The starting design is a 112-residue nanobody that sits against a mostly helical patch of a GrpB family protein from Spirosoma agri. Every structure and binding outcome described here is computed, not measured.

Target: MLTVFEGVALAIQHIGSTAVEGLSAKPIIDIAINIQTLPIDDDILNQLARCGYKERVNRLGPEQAVYVKGTEEMETHILHIIPVGNPDWHNKIRFRDHLRNHPASRTLYEQIKQELSRQYITDRGSYTKGKEPFIRQVLSINPG

Starting design: EVQLVESGGGLVQAGGSLRLSCVASGITISDNILAWYRQPPGNERDWVATIFRDVGGYADSVKGRFTVSRDNAKNTLYLQMNSLEPEDTATYYCWDLQNEIWGQGTLVTVSS

Computed backbone of the complex, before any changes:
Amino acid sequence: MLTVFEGVALAIQHIGSTAVEGLSAKPIIDIAINIQTLPIDDDILNQLARCGYKERVNRLGPEQAVYVKGTEEMETHILHIIPVGNPDWHNKIRFRDHLRNHPASRTLYEQIKQELSRQYITDRGSYTKGKEPFIRQVLSINPG
Amino acid sequence: EVQLVESGGGLVQAGGSLRLSCVASGITISDNILAWYRQPPGNERDWVATIFRDVGGYADSVKGRFTVSRDNAKNTLYLQMNSLEPEDTATYYCWDLQNEIWGQGTLVTVSS
């Protein structure tokens, strides 16, 4: 699927809501790609562009690169390119795994997303920021 | 010492209502993910409801009949149970996800 990153990716993981069986979600595929360092080589950038990916700028988080395929109205794929040392790599995987293993958290997250979607129909920034408190609480759980 | 203490259980006729309480001590519950579970006699614990801040999620078997809520000033989680059925008979437990602790449980018996 992402042969573009062959030889540079340390790991590739399906993350986000579509990576959790039984969780209602928009059909957007989130992929996390662990790499040694940013920026991405120009060869890879050119191949991403040929596949219809565009960089999303104006990010509000730890340093990483985000590429989106599809239209603004109908995004289909989001690539999260996360360098070694950025904790978001482990955080995205831990959140996915928690939802996979805890039906109660999965159902609650689904309700949170439905409320945010209704409240912020066209405001992606507020929608995304509205999810952060729940995600933060899940990630604060100490593995005993 | 961290404790969760449930109360409000008892015997109630089918169609009746009960309100369960879970008082936390040794922790502040304000941003914790909290849940109610129940254990019917001779069965495993089943998830009932979960709450984070003001958003609740419910098992299909209790949707529309049960409401989970919280009062942060009293450090208390609630479960309002309406239209009770004999199948709701169980020991009810509260659960704090962050601290991975259970309460002692409170018995609810629904007679036909």

Numbering is sequential along each chain, not by an antibody scheme. In the binder's CDR2, T50, F52 and V55 surround target L108; F52 also reaches target P133, F134 and Q137, and R53 rests on P133. CDR1 meets target F134 and Q137, CDR3 meets target H98, Q137 and I141, and framework W47 covers target A104 and T107. All mutations are in the binder, and each design is compared with the parent sequence, the best one so far.

The first design is F52L/G56S. F52 lies against target L108, P133, F134 and Q137, while G56 grazes L108 and Q111. Predicted binding after these mutations is weaker. No reliable pose emerges; leucine may cover this largely hydrophobic patch less well than a ring, but G56S could also be responsible.

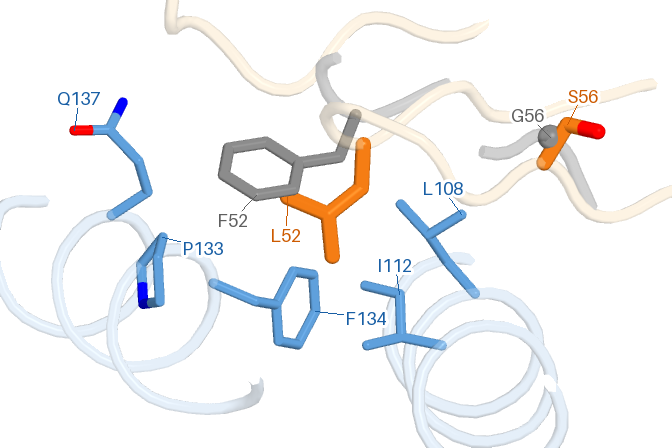
F52L/G56S overlaid on the parent pose near target L108 and F134, with old side chains gray, new ones orange and target residues blue. In every panel, a dashed line is a polar contact in that particular model; the text counts only contacts that most of the models share.

N32Q/F52M replaces the same ring along with N32, which has no stable contact. This design is expected to fall short of the parent sequence. Its placement is uncertain; flexible methionine may substitute poorly for a flat ring, though neither mutation is isolated.

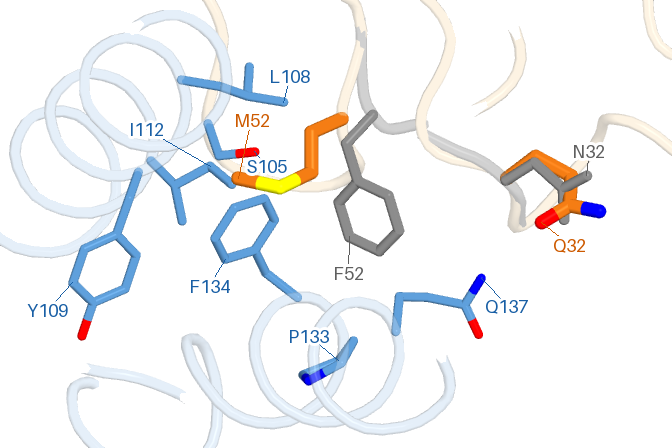
N32Q/F52M overlaid on the parent pose near target L108, P133 and F134.

I51L/F52T changes F52 and its neighbor I51, which only brushes target L108. The prediction classes the pair as affinity-reducing. Its contacts cannot be read with confidence. Threonine is small and polar, and the shared loss of F52 suggests, without proving, that the ring matters.

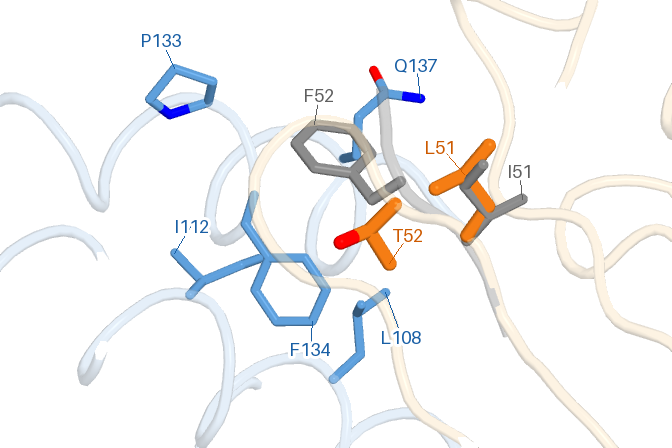
I51L/F52T overlaid on the parent pose near target L108, F134 and Q137.

I51M/V55L alters I51 together with V55, which nestles against target L108, Q111 and I112. This design is predicted to bind less tightly than the parent sequence. It finds no dependable pose; leucine might crowd the helix, or methionine might disturb CDR2.

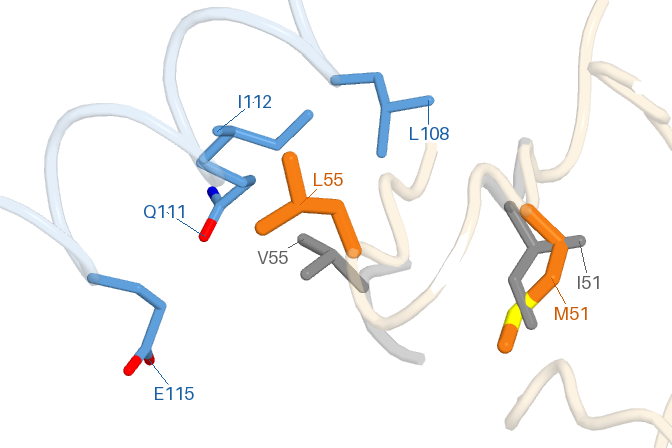
I51M/V55L overlaid on the parent pose near target L108, Q111 and I112.

D31L changes a CDR1 residue with a backbone hydrogen bond to target Q137. Modelled binding worsens. The pose is unresolved, and a backbone bond does not explain a side-chain preference, though aspartate may help shape the loop.

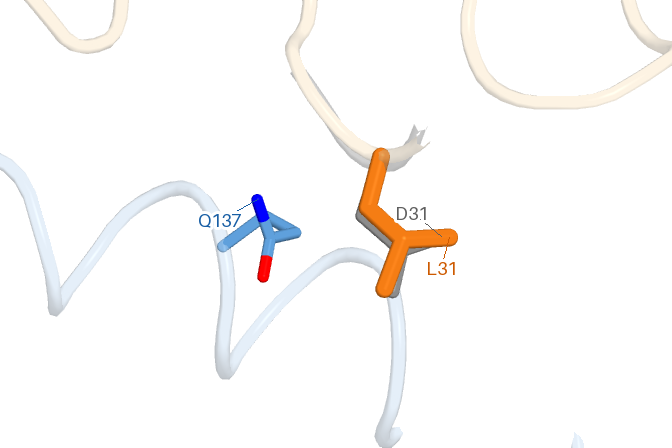
D31L beside target Q137.

Q98I replaces a CDR3 glutamine that hydrogen-bonds to the backbone of target Q137 and leans on I141. Binding after Q98I is computed to be weaker. No trustworthy pose results, but isoleucine's side chain cannot hydrogen-bond, which is a plausible cost.

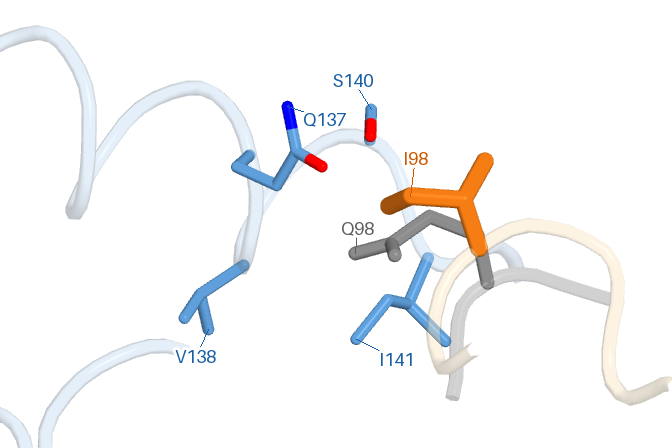
Q98I near target Q137, S140 and I141.

N32Y/Q98E changes that same glutamine and enlarges N32, which lacks a lasting contact. Given both, the design is expected to trail the parent sequence. Its position is unclear. Glutamate cannot donate a hydrogen bond to a backbone carbonyl, although the tyrosine may share the blame.

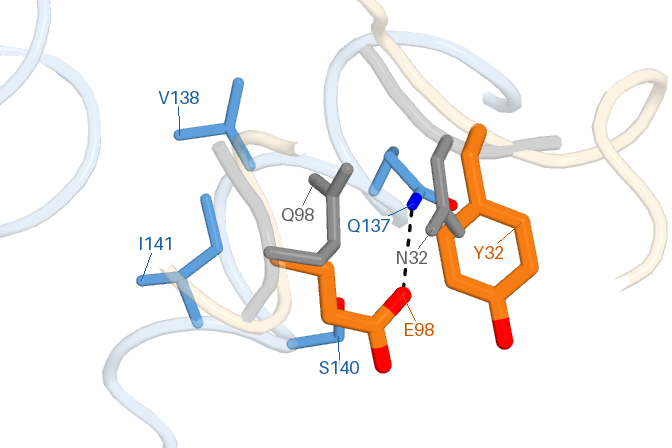
N32Y/Q98E with target Q137, S140 and I141.

L97E puts an acid in place of a CDR3 leucine that touches target H98 and I141. It is classed as affinity-enhancing in the prediction and joins the parent sequence. E97 keeps the I141 contact and hydrogen-bonds to target H98 and S105, so a carboxylate probably suits this polar edge better than leucine.

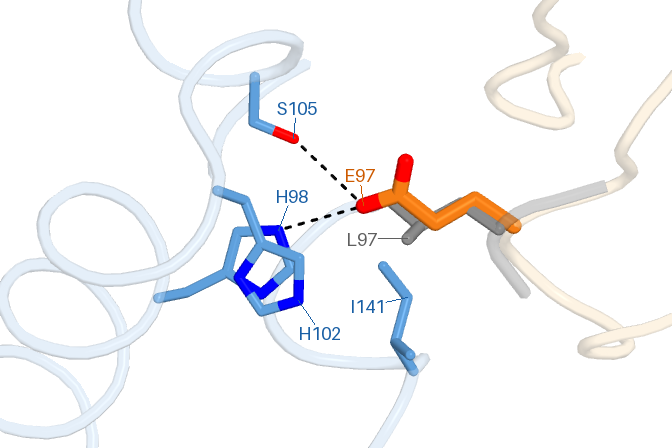
L97E among target H98, H102, S105 and I141.

F52Y adds a hydroxyl to the ring lying on target L108, P133, F134 and Q137. The design is predicted to bind about as tightly as the parent sequence, and F52 stays. Y52 exchanges P133 for I112; binder R53 also loses P133, while I33 gains target L108 and W47 gains target P103. This tolerance fits a preference for an aromatic ring.

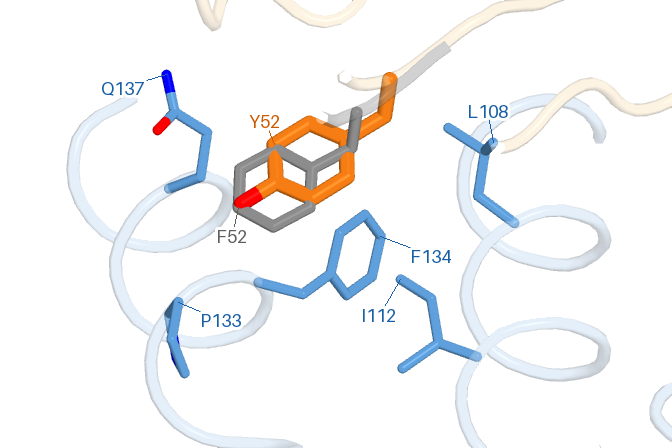
F52Y with target L108, I112, P133, F134 and Q137.

G57A adds a methyl group where CDR2 only skims target T107 and L108. Modelled binding improves, and A57 is carried forward. Alanine now sits against both residues, probably filling a small gap and perhaps stiffening the backbone. Binder Q98 loses some packing with target Q137.

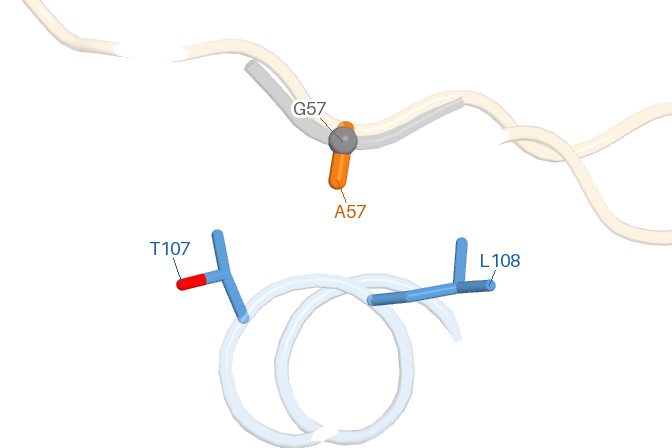
G57A beside target T107 and L108.

Q98L replaces the glutamine still hydrogen-bonded to the backbone of target Q137. Predicted binding after Q98L is weaker. Leucine contacts target Q137 and S140 without that bond, suggesting that nonpolar contact does not make up for it.

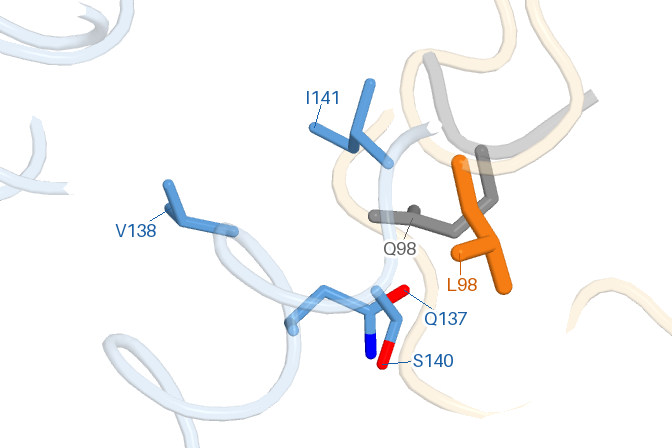
Q98L near target Q137 and S140.

V55T swaps a methyl for a hydroxyl on a residue now touching target L108, Q111, I112 and E115. The design is expected to equal the parent sequence, which keeps V55. Threonine preserves those contacts and hydrogen-bonds to E115; the cost of partly burying a hydroxyl may cancel the gain.

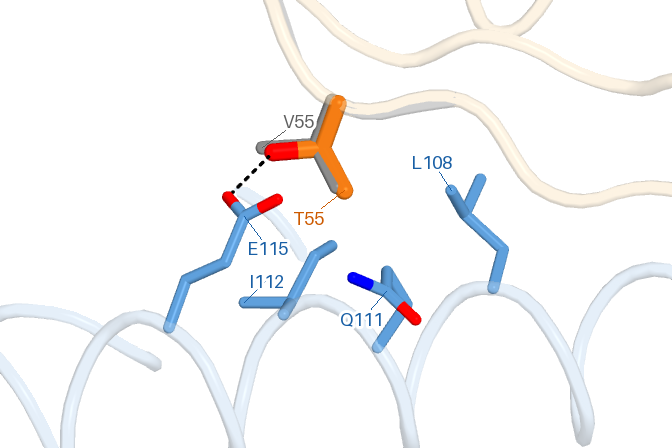
V55T against target L108, Q111, I112 and E115.

Q98N shortens the amide side chain bonded to the backbone of target Q137. The prediction classes it as affinity-neutral, leaving the parent sequence unchanged. Asparagine keeps that bond and adds another to target S140, so either amide appears to serve.

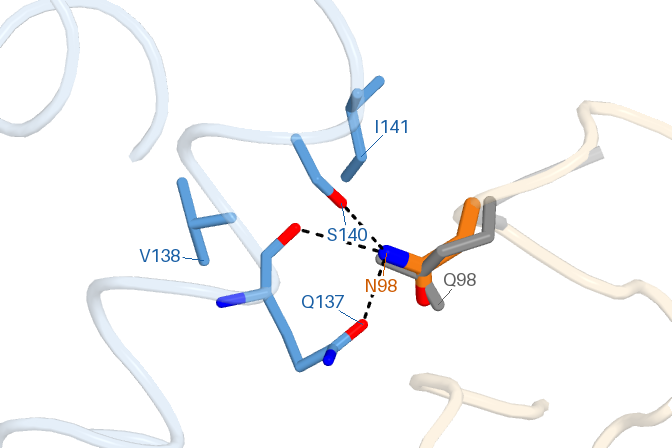
Q98N near target Q137 and S140.

A57W puts a double ring where alanine meets target T107 and L108. This design is predicted to bind far less tightly than the parent sequence. No credible pose remains, most likely because a gap that fits a methyl cannot hold tryptophan.

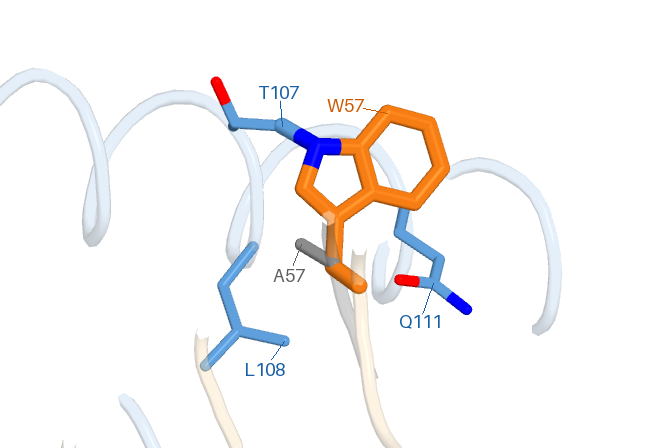
A57W beside target T107, L108 and Q111.

G56N gives a side chain to the glycine that grazes target L108 and Q111. Modelled binding holds, and G56 is retained. Asparagine remains just as peripheral. Binder Y37 and T50 gain contact with target A104, T50 also hydrogen-bonding to its backbone, while R53 loses target P133 and E97 loses target I141. These shifts may offset one another.

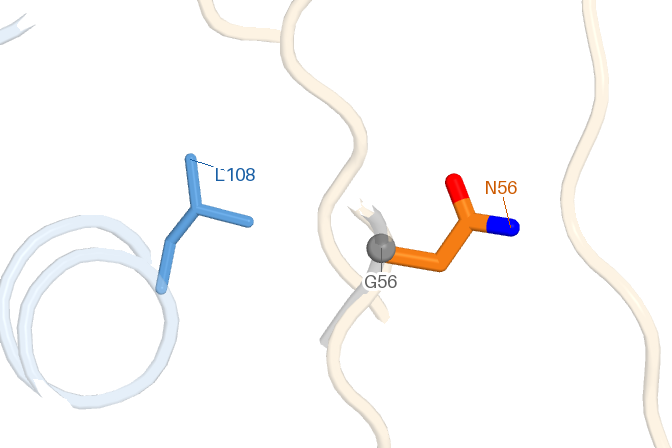
G56N near target L108.

R53L replaces the arginine resting on target P133. Binding after R53L is computed to be weaker. Leucine makes no lasting contact, perhaps because it lacks arginine's reach.

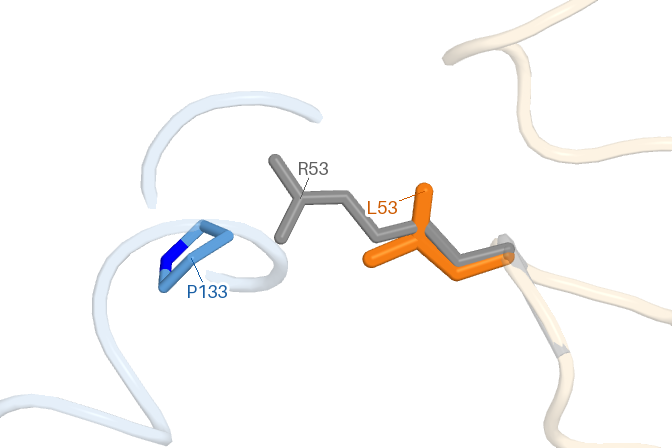
R53L near target P133.

Q98N/E100Q shortens the glutamine bonded to target Q137's backbone and neutralizes E100, which only brushes target I141 and N142. Given the pair, the design is expected to surpass the parent sequence, and both mutations are kept. N98 retains the backbone bond, lies against Q137 and hydrogen-bonds to target S140. Q100 stays marginal, and binder E97 loses its bond to target H98. Since Q98N alone is neutral, removing the charge at 100 probably contributes, by itself or together with N98, but the contacts do not explain how.

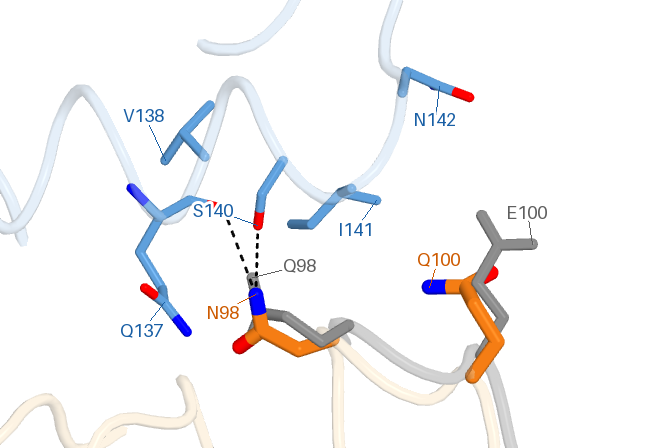
Q98N/E100Q with target Q137, S140, I141 and N142.

The best design overall is G57A/L97E/Q98N/E100Q: EVQLVESGGGLVQAGGSLRLSCVASGITISDNILAWYRQPPGNERDWVATIFRDVGAYADSVKGRFTVSRDNAKNTLYLQMNSLEPEDTATYYCWDENNQIWGQGTLVTVSS

It is predicted to bind far better than the starting design, with moderate confidence in its modelled interface.

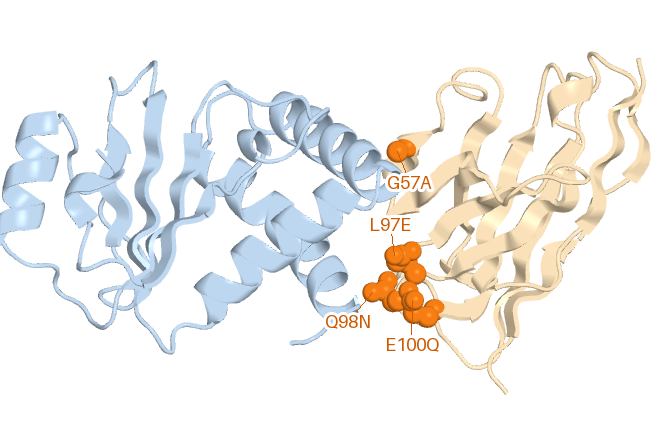
The whole final complex, target pale blue and binder pale orange, with side chains that differ from the start as orange spheres.

For this target, the predictions favor a binder that covers the hydrophobic patch around L108 and F134 and offers hydrogen bonds near Q137. On the binder, that means an aromatic ring at 52, valine or threonine at 55, and alanine at 57, with I33, W47 and T50 supplying contacts that remain untested by mutation. They favor an amide at 98, best as asparagine paired with Q100, and glutamate over leucine at 97, although its hydrogen bonds do not persist in the final model. They disfavor tryptophan's bulk at 57, aliphatic residues at 98, and leucine at 31 or 53. Giving up the ring at 52 also looks costly, though that evidence comes only from paired mutations.